# A nanobody against a Halomonadaceae lipocalin-like protein

The target is a lipocalin-like domain-containing protein from Halomonadaceae.

Target sequence: MTTTNATQAITAEALSGHWTLARFVYRWPDGRELAPLGAARGQLIYLTASDDQPGRMAVQVVAAERPPLDPSDEASLVAHFRSGFAYGGRWSLENATVHHDVDIASLAFWQGARLSRAVTLENGRLRLSTDEPSPQLPEGGYTTVLEWRR

Starting nanobody, numbered sequentially along the chain: EVQLVESGGGLVQPGGSLRLSCAASGFTSSNNLMYWVRQAPGKGLEWVSEINLDTGETKYPQSVRGRFTISRDNAKNTLYLQMNSLRPEDTAVYYCAKIVEIGWNPLQGNLREVRGQGTLVTVSS

Computed backbone of the complex, before any changes:
């Protein structure tokens, strides 16, 4: 007997549209979580490809409470910069993996990169995740998880 | 470089108590969470306490709630785990741990967990 949460089919049409960030955490196998921005706000937009244009995506995420920005104080600039990120580019879906081919980003070294995420879609909740190695843990690292709702 | 050294483990009877210590140095991260985690023989890691160094807030899983207390001594940069009402299933190597940033990249894995070599706690009659 399965639970009430069914896995939905993962298609470009199902992912298309506007998504509001519900959660941004790093998650370890032992159950610990770390929210790198604390409470965060964000949006993710997927536009499906047409005959004339490739599919496009954009994402923006910020801490709900950002450190004050004082342009004359370099430490405040760094803290404020680290309180959010944004990027956009083309996207594609390969089975249950989404690829973001970045062309514009708040961190310049993302530009030209392919950022790939495992996708699940359950009860209208979209989860994008990736596993990160940790050299200090023999059983592996942590998972970066962004959960989105409509 | 963050370095963590645990001490205070040993052999104790069921129902007994131990206090573990963690000497910590080298904090450079914006993340101010510290943990105690344990690994029982043949098992994976289990977190057993968490403290937010900025707010003093603590968290515990149900397996240890009411029995274990995490605390700190800011003057000595030392983290403690008071373990009371110990049970045989608490037998494990206990590690103090902190999550650190190597460089800031929120989406591509620049976090590491630092833990010491651990201290063994054996709860046995």
């Amino acid at each position: 007997m399965t639970t009430t949460n069914a896995t939905q089919a993962i298609t470009a049409e199902a992912l298309s549209g506007h998504w509001t960030l519900a959660r941004f955490v790093y998650r370890w196998p032992d159950g610990r979580e770390l929210a790198p921005l604390g409470a965060a706000r964000g949006q993710l937009i997927y536009l499906t490809a047409s005959d004339d244009q490739p599919g496009r995506m954009a994402v923006q995420v910020v801490a709900a409470e950002r450190p004050p920005l004082d342009p004359s104080d370099e430490a405040s600039l760094v803290a404020h910069f680290r309180s959010g990120f944004a990027y956009g580019g083309r996207w594609s879906l390969e089975n249950a993996t989404v690829h973001h081919d970045v062309d514009i980003a708040s961190l310049a070294f993302w530009q030209g990169a392919r950022l790939s995420r495992a996708v699940t879609l359950e009860n209208g909740r979209l989860r994008l995740s990736t596993d990160e190695p940790s050299p200090q843990l023999p059983e592996g690292g942590y998972t970066t998880v962004l959960e989105w709702r409509r | 470089e963050v370095q963590l050294v645990e001490s205070g483990g040993g052999l104790v009877q069921p129902g007994g108590s131990l206090r573990l210590s963690c000497a910590a140095s080298g904090f450079t991260s914006s993340n101010n969470l510290m943990y105690w985690v344990r690994q029982a023989p043949g098992k994976g890691l289990e977190w057993v306490s968490e403290i937010n160094l900025d707010t003093g807030e603590t968290k515990y899983p149900q397996s240890v709630r009411g029995r274990f207390t995490i605390s700190r001594d800011n003057a000595k940069n030392t983290l403690y785990l008071q373990m009371n009402s110990l049970r045989p299933e608490d037998t494990a190597v206990y590690y103090c741990a902190k999550i650190v940033e190597i460089g800031w990249n929120p989406l591509q894995g620049n976090l590491r967990e630092v833990r010491g070599q651990g201290t063994l706690v054996t709860v046995s009659s």

However plausible they look, the structures and binding effects described here are computed, not measured.

## CDR2 and the flanking loops

The first variant is N52D+E57T, at two CDR2 positions that make no lasting contact with the target. The predicted effect is positive, and this becomes the working design. Neither Asp52 nor Thr57 engages the target, so the contacts leave the gain unexplained.

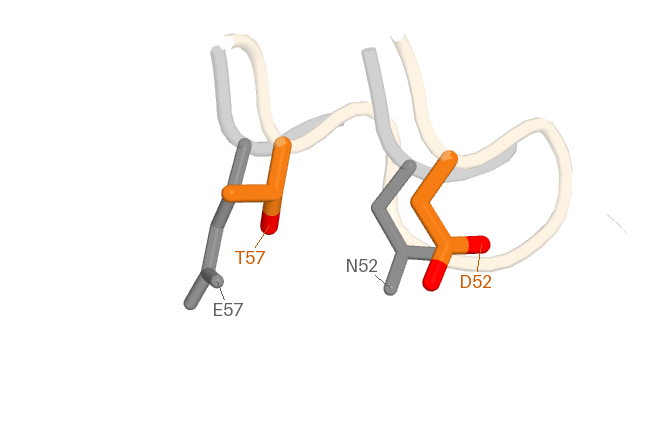
N52D+E57T, with no target residue near enough to draw; close-ups show old side chains in gray, new ones in orange and target residues in blue. Each close-up shows one of several predicted models, with close polar atoms joined by dashes; a bond that most other predictions lack is treated as absent in the text.

In Y35L+P106W+L107I, the original Tyr35 rests on target Arg32. In CDR3, Pro106 and Leu107 sit among target Phe24, Phe85, Tyr87 and Trp110, with the proline backbone hydrogen-bonded to target Tyr26. The predicted loss is large, and the variant is dropped. It cannot be placed reliably on the target; tryptophan may overfill the aromatic pocket, but any of the substitutions could be responsible.

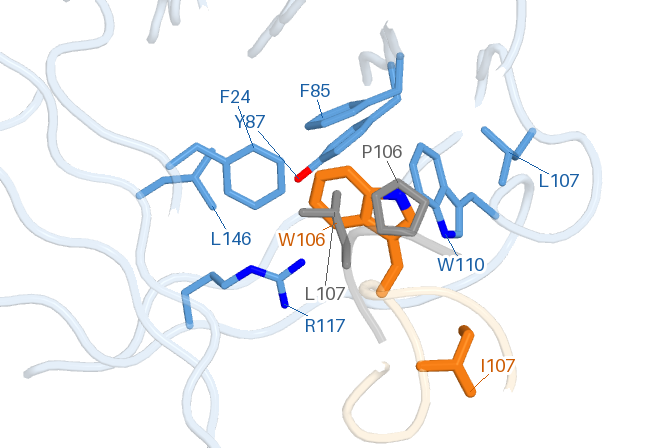
P106W+L107I overlaid on the earlier pose, among target Phe24, Phe85, Tyr87 and Trp110.

L33D+D52N+N110R restores Asn52 while replacing Leu33, which touches target Leu34, and Asn110, whose backbone bonds to target Tyr142. It is predicted to be beneficial and is carried forward. Asp33 keeps the leucine contact and hydrogen-bonds to the backbone of target Ala35, which Asn52 just grazes; Arg110 has no steady partner. Binder Tyr35 and Glu50 also gain bonds to the backbone of target Glu33. Better pairing along this strand may outweigh the losses, including a salt bridge from binder Glu101 to target Arg82, though no single substitution can be credited.

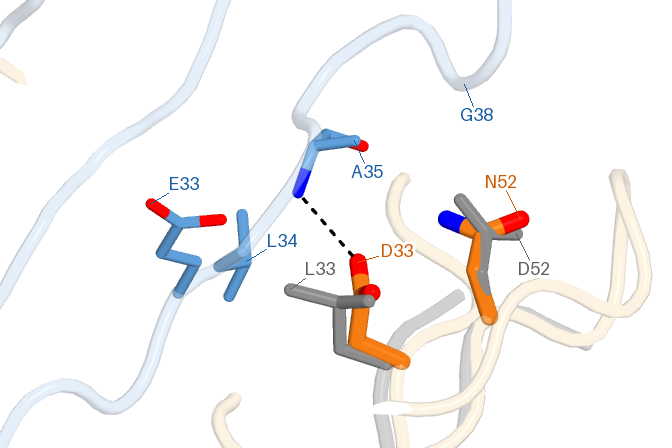
L33D+D52N near target Glu33, Leu34 and Ala35, with the earlier binder overlaid on the variant's pose.

D33N+Y35R+L111Y alters Asp33 and Tyr35, both bonded to that stretch of target backbone, and Leu111, which lies against target Tyr26, Trp28 and Tyr142. It is predicted to diminish binding sharply and is not kept. Asn33 disengages, and Tyr111 trades target Trp28 for Leu34. Arg35 forms a salt bridge with target Asp30 but sits beside the like-charged Arg32. Weaker strand pairing and charge repulsion probably contribute.

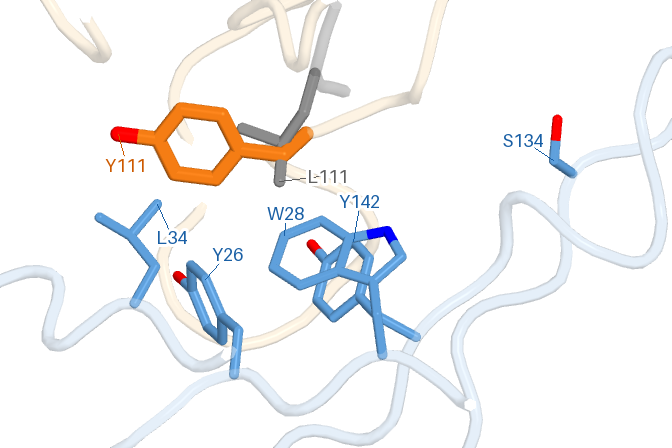
L111Y among target Tyr26, Trp28, Leu34 and Tyr142.

## CDR3 beside the target helices

W104Y+N105D replaces Trp104, which contacts target Phe81, Arg82 and Leu107, and Asn105, which touches target Phe109 and bonds through its backbone to target Tyr26. The predicted effect is negative, so the working design stands. Tyr104 keeps its neighbors and bonds to the backbone of target Arg82, while Asp105 bonds to target Trp110. However, binder Asn31 and Asp33 lose contacts at target Leu34 and Ala35, suggesting that the local gains come at CDR1's expense.

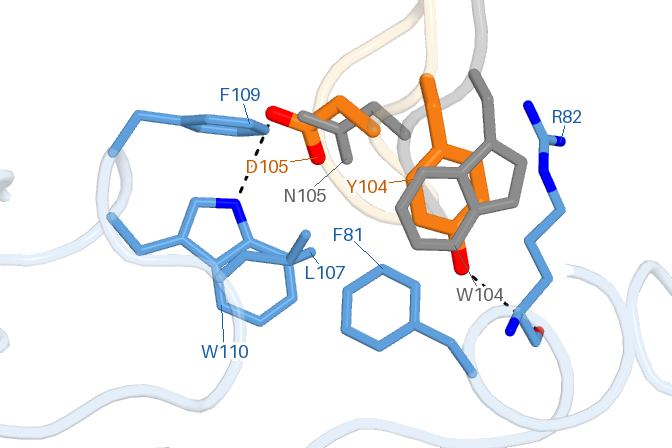
W104Y+N105D beside target Phe81, Arg82, Phe109 and Trp110.

D33L+W104F+N105D changes the same helix-facing pair along with Asp33, the partner of target Ala35. This variant is predicted to be strongly deleterious and is set aside. Phe104 meets target Arg82 and Phe109, and Asp105 again bonds to target Trp110, but the pose shifts. Leu33 cannot make aspartate's hydrogen bond, and the bonds to the backbone of target Glu33 also disappear, a plausible source of the loss.

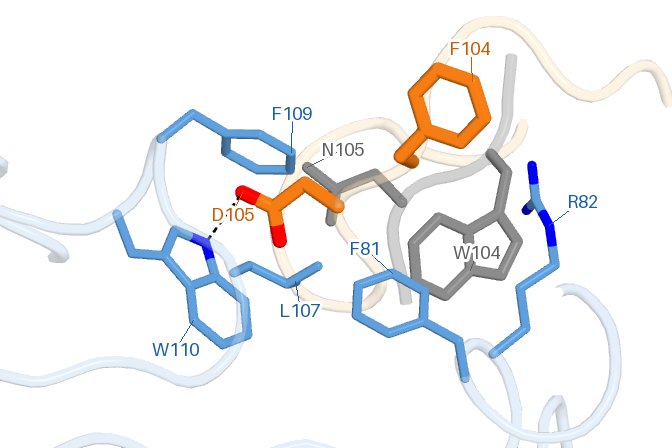
W104F+N105D beside target Phe81, Arg82, Phe109 and Trp110.

N52D+L53P+I102L involves little direct contact: Asn52 brushes target Ala35, while Leu53 and Ile102 have no consistent partner. A large predicted loss rules it out. Leu102 reaches target Gln136, but hydrogen bonds to the target backbone at Gly31, Glu33 and Ala35 vanish. Since Asp52 was tolerated earlier, proline distorting CDR2 is a reasonable but unproven explanation.

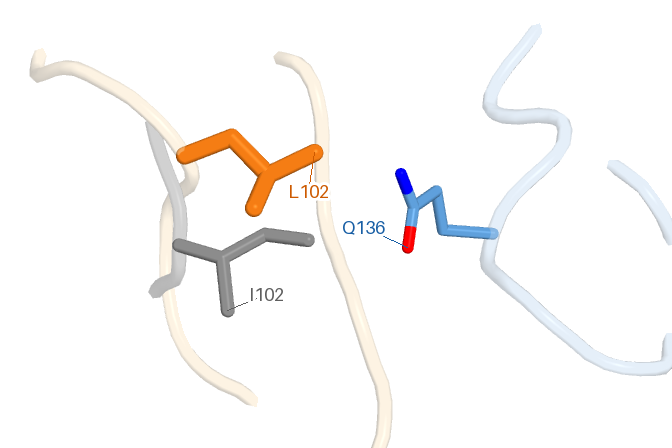
I102L next to target Gln136.

## The target strand and neighboring aromatics

Y35L+L111K removes Tyr35 from target Arg32 and Glu33, and Leu111 from target Tyr26, Trp28 and Tyr142. The predicted effect is strongly negative, and neither substitution is retained. No trustworthy pose emerges. Leucine lacks tyrosine's hydroxyl and lysine brings charge to an aromatic patch, so either could be costly.

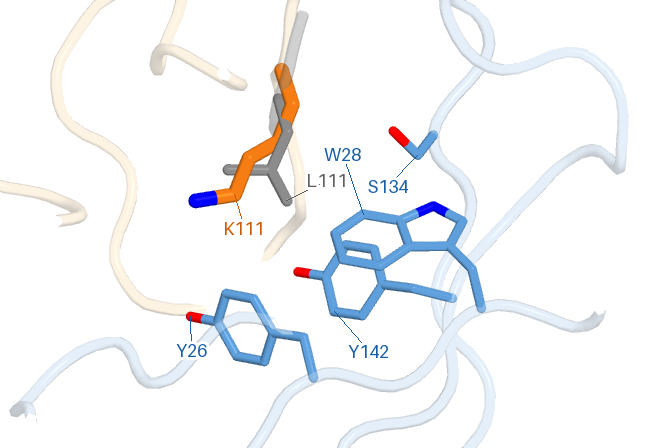
L111K overlaid on the earlier pose, near target Tyr26, Trp28 and Tyr142.

Y35E+N52W replaces the same strand-binding tyrosine and enlarges Asn52, at the edge of target Ala35. Binding is predicted to diminish greatly, leaving the working design unchanged. The model finds no convincing placement. Glutamate might complement target Arg32 in charge but cannot supply a ring's flat surface, and tryptophan may crowd the strand.

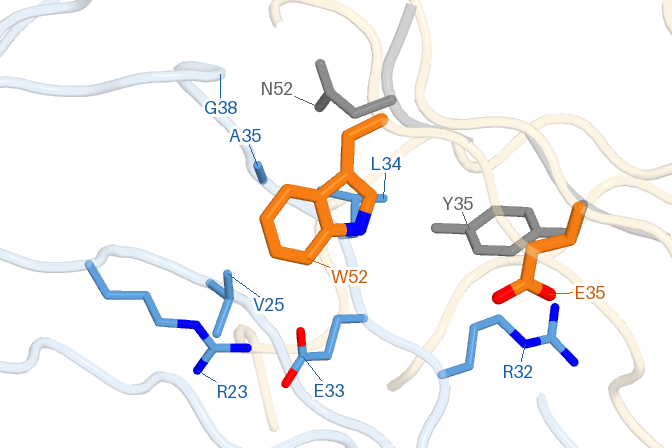
Y35E+N52W overlaid on the earlier pose, along target Arg32, Glu33, Leu34 and Ala35.

Y35R alone isolates the tyrosine and its contacts with target Arg32 and Glu33. It brings a large predicted loss and is discarded. There is no dependable pose to inspect. Repulsion from target Arg32 may contribute, but the leucine and glutamate variants also fare badly, suggesting that the ring and hydroxyl themselves matter.

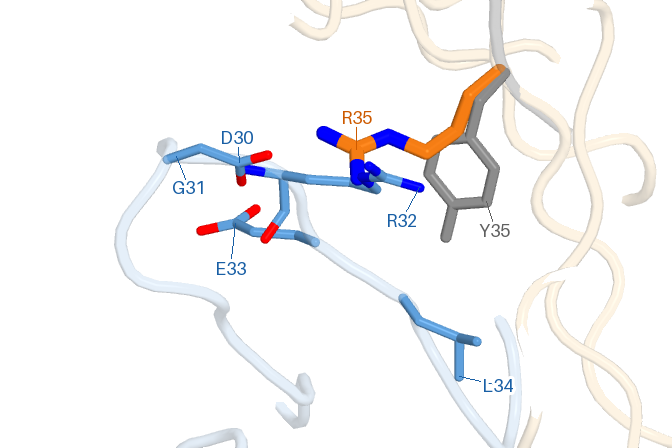
Y35R overlaid on the earlier pose, near target Asp30, Arg32 and Glu33.

I99V+L111W shrinks Ile99, which touches target Trp28 and Leu34, and enlarges Leu111 in the adjacent aromatic patch. The pair is predicted to be highly deleterious and is not adopted. Val99 scarcely reaches target Leu34, while Trp111 contacts target Tyr26, Leu34 and Tyr142. Neither touches target Trp28, so fit seems to matter more than hydrophobic bulk.

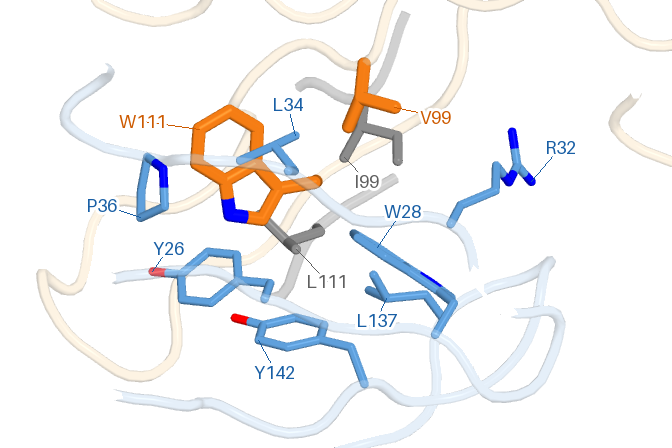
I99V+L111W among target Tyr26, Trp28, Leu34 and Tyr142.

## The CDR3 turn and CDR1 rim

W104G+Q108M strips Trp104 from target Phe81, Arg82 and Leu107, and replaces Gln108, which leans on target Glu132. The result is a predicted loss, and the working design stays. Gly104 makes a backbone bond to target Arg82, and Met108 contacts target Phe109. Binder Pro106 loses target Phe85, hinting that the loop seats less well.

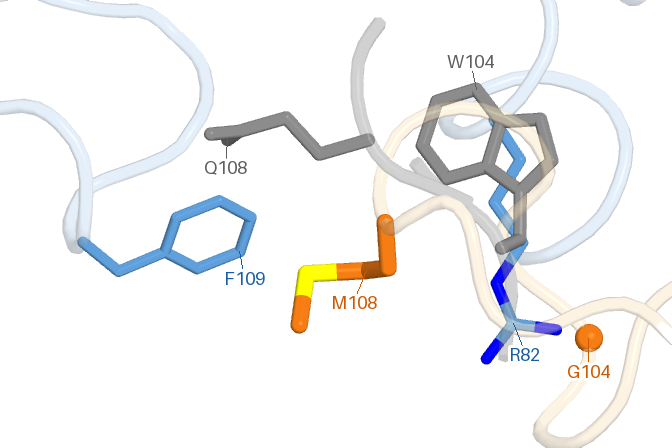
W104G+Q108M near target Arg82 and Phe109, with the earlier binder overlaid on the variant's pose.

G103D adds a side chain where glycine makes no steady target contact. It is predicted to boost binding and joins the working design. Asp103 has no partner either, but binder Asn105 now rests against and bonds to target Trp110, and binder Pro106 reaches target Phe24. Binder Asn105 and Leu111 give up target Tyr26 and Trp28, respectively. The benefit is probably indirect, perhaps from restricting a flexible loop.

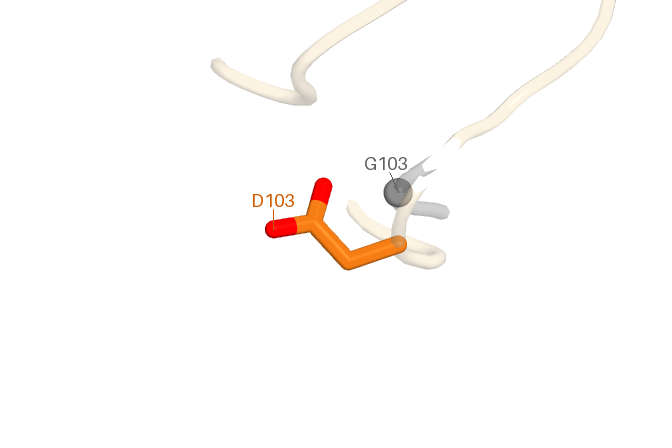
G103D, with no target residue near enough to draw.

N31I replaces a CDR1 asparagine lying against target Leu34 and Pro36. The predicted effect is strongly negative, so Asn31 stays. Ile31 keeps only the leucine contact, and binder Glu50 and Pro106 lose packing against target Glu33 and Phe24, respectively. The branched side chain may fit poorly, although these modest changes hardly explain so large an effect.

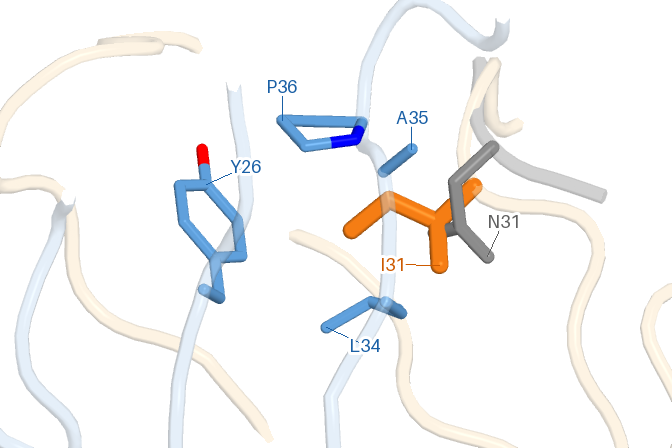
N31I beside target Leu34, Ala35 and Pro36.

G109E changes a glycine whose backbone bonds to target Tyr142. It is predicted to diminish binding substantially and is rejected. Glu109 retains that bond and adds one to target Tyr26, but binder Asn105, Pro106 and Leu107 lose contacts with target Trp110, Phe24 and Thr144, respectively. Making room for the side chain probably displaces the loop tip.

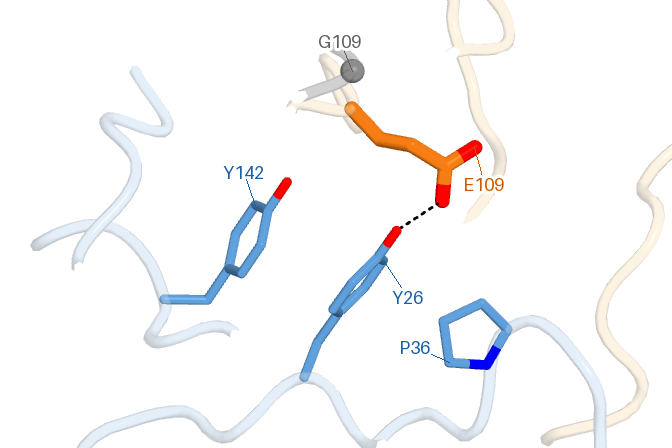
G109E near target Tyr26, Pro36 and Tyr142.

## The whole interface

The best design carries L33D+E57T+G103D+N110R, a large predicted gain over the starting nanobody, with a confidently modelled interface.

Final sequence: EVQLVESGGGLVQPGGSLRLSCAASGFTSSNNDMYWVRQAPGKGLEWVSEINLDTGTTKYPQSVRGRFTISRDNAKNTLYLQMNSLRPEDTAVYYCAKIVEIDWNPLQGRLREVRGQGTLVTVSS

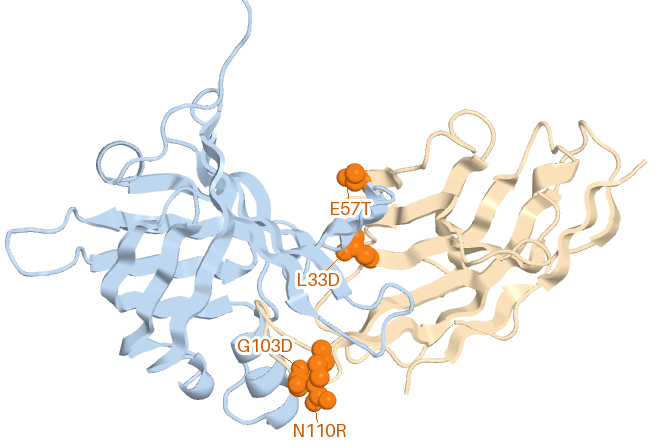
The final complex, with the target pale blue, the binder pale orange and side chains that differ from the start as orange spheres.

The predictions favor a binder that holds two regions together. Along target Gly31 to Ala35, they favor side chains that hydrogen-bond to exposed backbone: binder Asp33, Tyr35, Glu50 and Lys59, supported by Asn31 and Trp47. Target Arg32 is met by the ring of binder Tyr35 and the charge of binder Glu113.

On the target's aromatic surfaces, they favor compact hydrophobic residues: binder Pro106 and Leu107 against target Phe24, Phe85 and Trp110, and binder Ile99 and Leu111 around target Tyr26, Trp28 and Tyr142. These preferences, like those for binder Trp104 and Asn105, rest on combined substitutions. Single substitutions support Asn31, Tyr35, Asp103 and Gly109 in the binder.

The predictions argue against replacing binder Tyr35, adding bulk or charge at positions 109 and 111, and gaining a local hydrogen bond or salt bridge at the cost of strand pairing or the seating of CDR3.